# Fitting a minibinder to a PaaI family thioesterase

How can a small helical protein grip a surface made mostly of loops? This site on a Microbacteriaceae PaaI family thioesterase mixes nonpolar side chains with charged groups and exposed backbone, so a binder must cover the greasy parts while leaving the polar ones with partners or access to water.

Target: MTGTRLRPMRQDHDLEVLLRTPIHEHMGLREAEPGNPDAGLMLVCERPIANNSLMLHGGMIATSIDCAAAYAMFPTLSDDEVIMTSSLSISYMRPVPIGSEVRIRAEIVRRGRNTAFLTVTVRVGEKLIATAQIVKSIVHLDED

Starting binder, a 73-residue minibinder: MSAREKAEEAAWDIHDNPRTLEQFKKDLKEFTKLAYEAENELRKERGIKEKVTITEEEAEELAERIAKGPSFY

Modelled complex:
Amino acid sequence: MTGTRLRPMRQDHDLEVLLRTPIHEHMGLREAEPGNPDAGLMLVCERPIANNSLMLHGGMIATSIDCAAAYAMFPTLSDDEVIMTSSLSISYMRPVPIGSEVRIRAEIVRRGRNTAFLTVTVRVGEKLIATAQIVKSIVHLDED
Amino acid sequence: MSAREKAEEAAWDIHDNPRTLEQFKKDLKEFTKLAYEAENELRKERGIKEKVTITEEEAEELAERIAKGPSFY
């Protein structure tokens, strides 16, 4: 097969940086299926990330969405590319109580040279918790 | 059967369906107890022996507080 090779070392490094970020560790954010970027990320709603009503804080949902979008981009990035979030729009639809397992899956709708557009879904089982639209900027680093 | 599934159903029912203030408080009290049970379910799965507990009086007090300013997100 004469296709594009994946870049495991870059992708593994990007994932390590993402998951070892203190706030992401605090949230318990992790791969939904280790080694399968298409499955997205997951977390379990635990008390430290719940709001005063014992439901997953909307800010934690927002953070997980942003992370899932970055995660979906990792396999597509060249060594000279870095990403940052330009915009994020969230529609919250259902609450998540303590104990529930949340899955966050992003899909690249379009990727150009400098900009990527993604959609994100957040689910508990089959139930839709939130949807989002996100725009990532792609910055190109200087060559040698 | 699982406490987490019961807590999910309770939370979604409270979120989606109209009810009187008195029923709202009552349902929040039951939800609170389910949320504590769901946390203990997680602790058991992780080998954590220490449980979190809530009395009927504590659940009622927490439900009253939540009812004054509920946050679904």

All structures and changes in binding here are computed, and none has been confirmed by measurement. Each step makes substitutions in the template, the best binder so far.

## Step 1. What does S71N do in the binder's tail?

Result: Predicted affinity is essentially unchanged, and the template stays. Like serine, Asn71 hydrogen-bonds through its backbone to target Asn51 and Ser53. Its added side-chain contact with Asn51 brings no evident benefit.

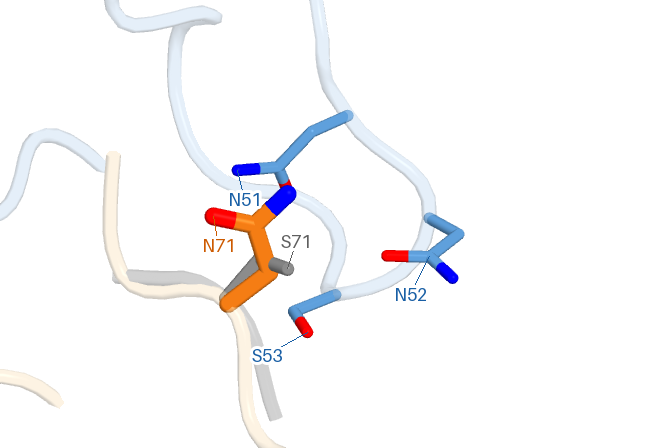
S71N beside target Asn51, Asn52 and Ser53, with the old side chain gray, the new one orange and target residues blue, as in all close-ups. In every panel, a dashed line is a polar contact in that particular model; the text goes by what most predictions agree on, which may be fewer bonds.

## Step 2. How do A11P and S71H fare together?

Result: The pair is expected to reduce affinity sharply and is dropped. Binder Ala11 rests on target Pro97 in the template, but the variant cannot be placed reliably. Proline lacks a backbone NH and may disrupt helix 1, though His71 could also contribute.

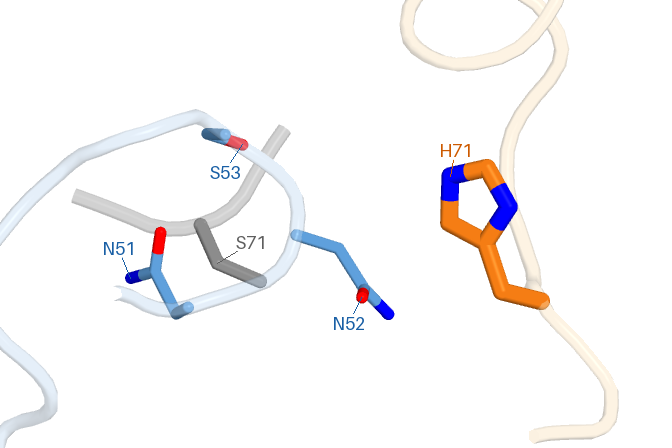
S71H laid onto the template's pose, near target Asn51, Asn52 and Ser53.

## Step 3. What follows from E8D with S71M?

Result: This is a far poorer predicted binder, so the template stands. Binder Glu8 touches target Pro97 and hydrogen-bonds to Ser100. The shorter aspartate might fall short, but the variant's position is uncertain, and Met71 cannot be ruled out as the cause.

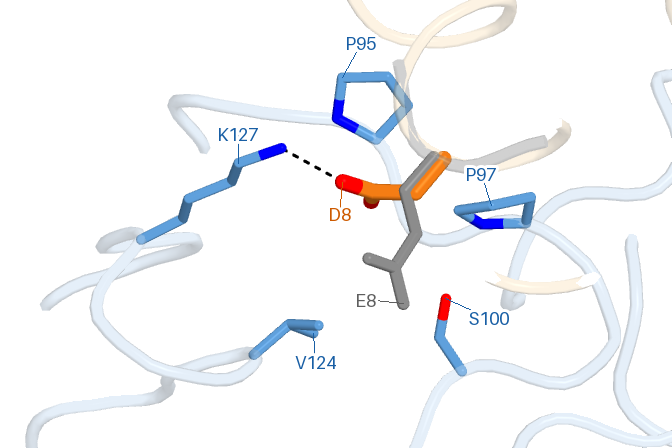
E8D with target Pro95, Pro97, Ser100, Val124 and Lys127.

## Step 4. What does A11N alone do in helix 1?

Result: The modelled interaction gets weaker, and alanine stays. Asn11 still touches target Pro97 and adds a hydrogen bond to the Pro95 backbone, while binder Asp16 gains salt bridges to target Arg94 and Lys127. However, binder Ala7 and Glu8 both lose their packing against Pro97. The larger side chain may shift the helix, costing more than the new bonds repay.

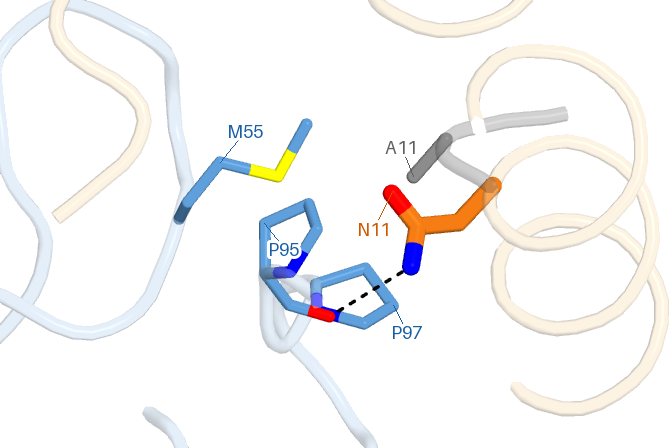
A11N among target Met55, Pro95 and Pro97.

## Step 5. What happens with A35F and I66Q?

Result: They are predicted to be very harmful and are discarded. In the template, binder Ala35 meets target Leu54, and binder Ile66 meets target Ser53. The variant has no dependable placement. Crowding by the ring and loss of the nonpolar isoleucine are both possible causes.

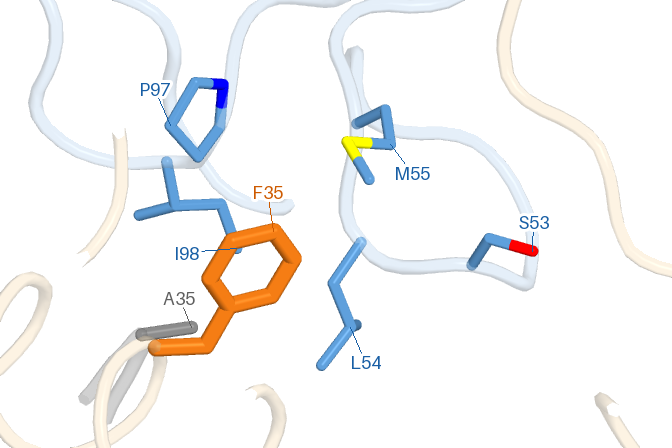
A35F near target Ser53, Leu54, Met55, Pro97 and Ile98.

## Step 6. How does E8D behave alongside L42G?

Result: The combination is expected to hurt badly and is set aside. Glycine removes the side chain that lies against target Val44 and Glu46, and may loosen helix 2. No trustworthy complex emerges. Both pairs containing Asp8 fare poorly, which casts suspicion on it without isolating it.

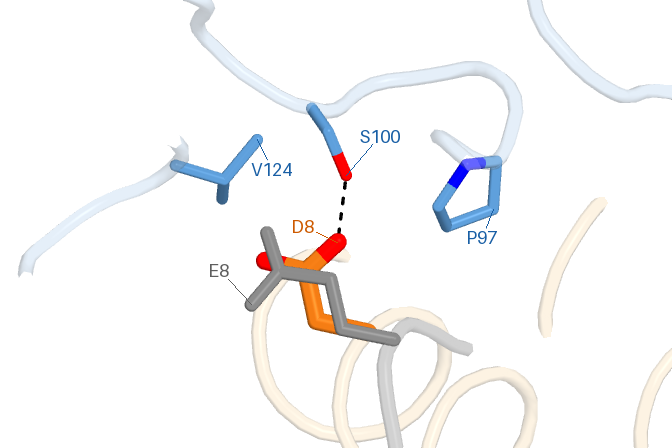
E8D beside target Pro97, Ser100 and Val124.

## Step 7. What do F31W and Y36D do in helix 2?

Result: The pair is predicted to be harmless but no improvement, so the template remains. Trp31 keeps phenylalanine's contacts with target Leu54, Met55 and Pro97, and adds a hydrogen bond to the Ser53 backbone. Asp36 trades tyrosine's packing and hydrogen bond for a salt bridge to target Arg47. Gains and losses may cancel.

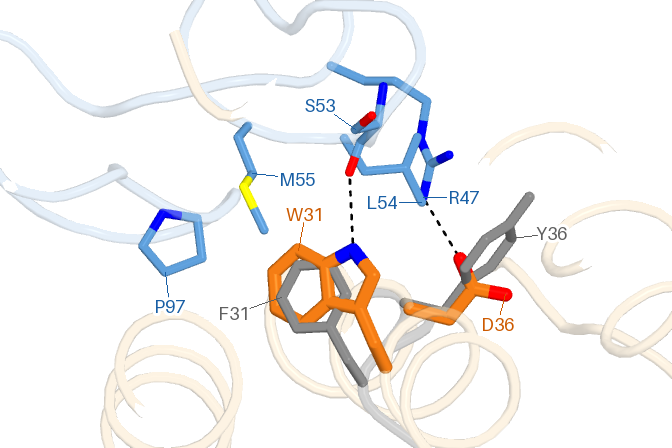
F31W and Y36D with target Arg47, Ser53, Leu54, Met55 and Pro97.

## Step 8. What is the effect of Y73F at the C-terminus?

Result: It is expected to reduce affinity, and tyrosine is kept. Without the hydroxyl, the ring still touches target Tyr92 and Pro95 but leaves Met93 and Arg94. The backbone hydrogen bonds from binder positions 71 and 73 to the target's Asn51 loop also disappear, suggesting that tyrosine helps seat the whole tail.

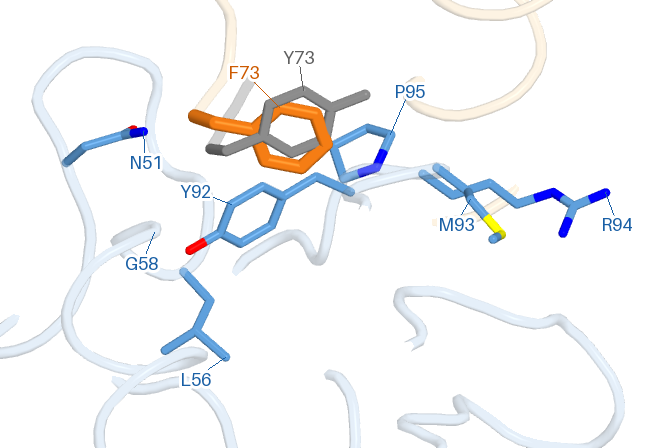
Y73F with target Asn51, Leu56, Gly58 and Tyr92 through Pro95.

## Step 9. What comes of F31L with A38P?

Result: The modelled interaction gets much weaker, and neither is retained. Leucine offers less surface than the ring spanning target Leu54, Met55 and Pro97, while proline may kink helix 2 near target Ile98. With no reliable placement, the two effects cannot be separated.

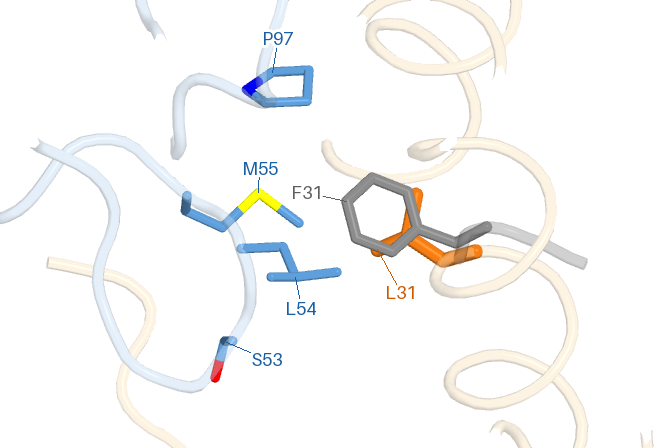
F31L near target Ser53, Leu54, Met55 and Pro97.

## Step 10. What does A35V do in helix 2?

Result: It is expected to enhance affinity and joins the template. Alanine reaches only target Leu54, whereas valine also reaches Ile98. Its extra methyl groups plausibly fill a small hydrophobic gap, outweighing some lost packing between binder Glu39 and target Arg47.

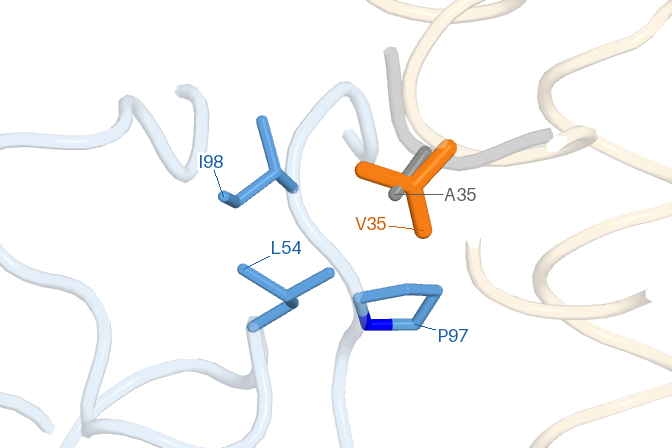
A35V with target Leu54, Pro97 and Ile98.

## Step 11. And V35L at the same position?

Result: Leucine gives a much poorer predicted binder, so valine stays. Leu35 keeps target Leu54 but exchanges Ile98 for Pro97, and binder Phe31 and Thr32 lose hold of Leu54. The space seems to suit valine's compact shape, which would also fit the outcome with phenylalanine in step 5.

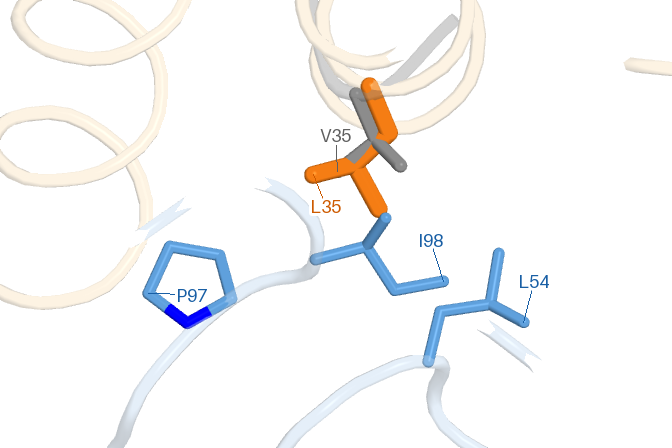
V35L with target Leu54, Pro97 and Ile98.

## Step 12. How do A7V and Y36R compare with the template?

Result: Expected affinity hardly moves, and neither is adopted. Val7 touches target Pro97 just as alanine does. Binder Tyr36 only grazes target Arg47 in this template, and Arg36 brings a like charge close to it. Any repulsion is apparently small or offset elsewhere.

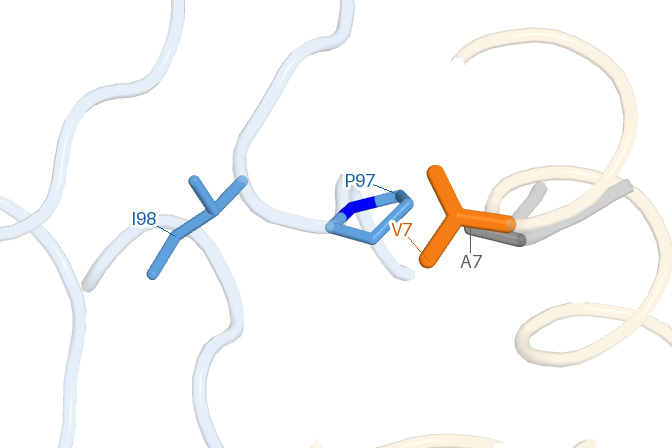
A7V beside target Pro97 and Ile98.

## Step 13. What changes with E8Q and T53P?

Result: The pair is expected to help, and both enter the template. Gln8 sheds glutamate's charge but keeps its length, its contacts with target Pro97, Ser100 and Val124, and its hydrogen bond to Ser100. Binder position 53 makes no lasting target contact before or after, though proline may stiffen its loop. Elsewhere, binder Leu42 moves from target Glu46 to Gly99, and binder Ser71 gains a hydrogen bond to target Asn51. The contacts do not reveal which substitution matters.

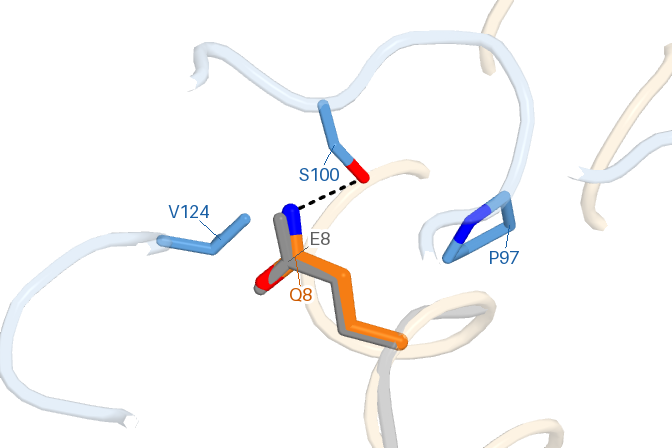
E8Q with target Pro97, Ser100 and Val124.

## Step 14. What do T32I and G69N bring?

Result: The variant is a better predicted binder and becomes the template. Ile32 keeps threonine's contact with target Leu54 using a wholly nonpolar side chain. Binder Gly69 only brushes target Ser53, whereas Asn69 makes a backbone hydrogen bond to Asn52. Binder Tyr73 swaps a hydrogen bond to the target's Arg94 backbone for one to Gly58, and binder Tyr36 regains its bond to target Arg47. Either substitution, or both, could be responsible.

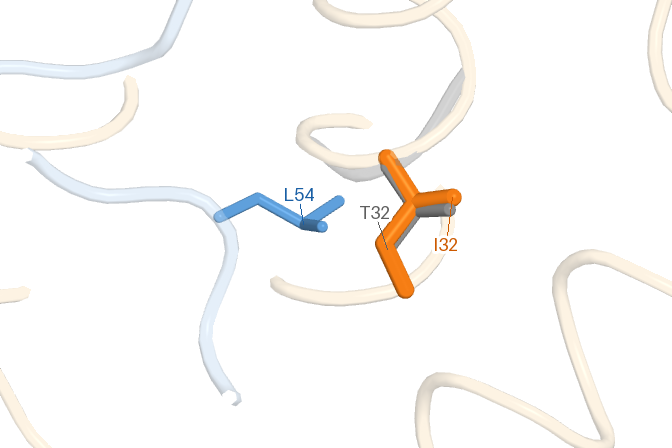
T32I beside target Leu54.

## Step 15. What happens with L62A and F72Q?

Result: Together they are predicted to be harmful and are not kept. Binder Phe72 lies against target Met55 and Pro95, which the polar glutamine only skims. Ala62 gives up leucine's marginal contact with target Leu54, and binder Tyr36 and Glu39 lose contacts with target Arg47. Losing the ring is a plausible cause, but it is not tested alone.

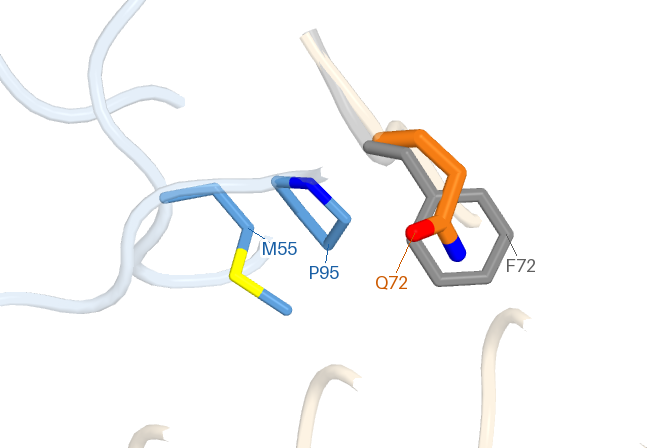
F72Q near target Met55 and Pro95.

## Step 16. What does A38W do in helix 2?

Result: It is expected to reduce affinity greatly, and alanine stays. Ala38 scarcely reaches target Ile98, while tryptophan presses on Ile98 and Gly99. Yet binder Ala7 loses target Pro97, Ile32 loses Leu54, and Tyr36 loses its hydrogen bond to Arg47. The bulky ring probably forces both helices to shift.

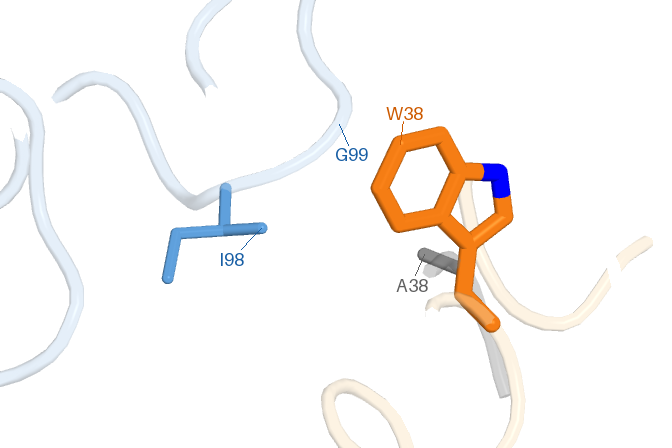
A38W beside target Ile98 and Gly99.

## The final design

The best design overall comes from step 14 and carries E8Q, T32I, A35V, T53P and G69N. It is a far better predicted binder than the start, and its interface is modelled with confidence.

Final binder: MSAREKAQEAAWDIHDNPRTLEQFKKDLKEFIKLVYEAENELRKERGIKEKVPITEEEAEELAERIAKNPSFY

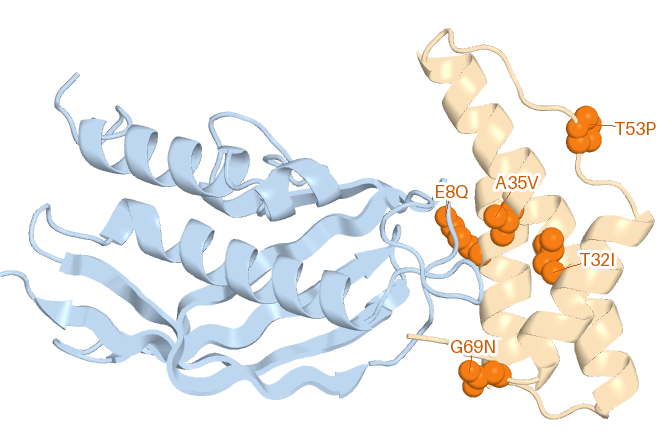
The whole final complex, with the target pale blue, the binder pale orange and side chains that differ from the start as orange spheres.

## What this target wants

The predictions favor closely fitted nonpolar cover for target Leu54, Met55, Pro95, Pro97 and Ile98. On the binder, that means aromatic rings at 31 and 72, valine at 35, and alanine at 11 and 38. Isoleucine at 32 and glutamine at 8 belong to favored pairs, as do Pro53 and Asn69, so their individual worth is unresolved.

In the tail, the models prefer Tyr73 against target Tyr92 through Pro95, with backbone hydrogen bonds from binder positions 69 and 71 to target Asn51 through Ser53. Binder Trp12 covers target Pro95 and Val124, and binder Glu39 and Arg46 form salt bridges with target Arg47 and Glu46, respectively, although these three positions are never varied. Binder position 36 appears tolerant of either charge.

The predictions argue against leucine at 35, tryptophan at 38, asparagine at 11 and phenylalanine at 73. Less certainly, since they appear only in pairs, they also disfavor aspartate at 8 and proline or glycine within the contacting helices. A new contact is not expected to help if making it unseats the rest of the interface.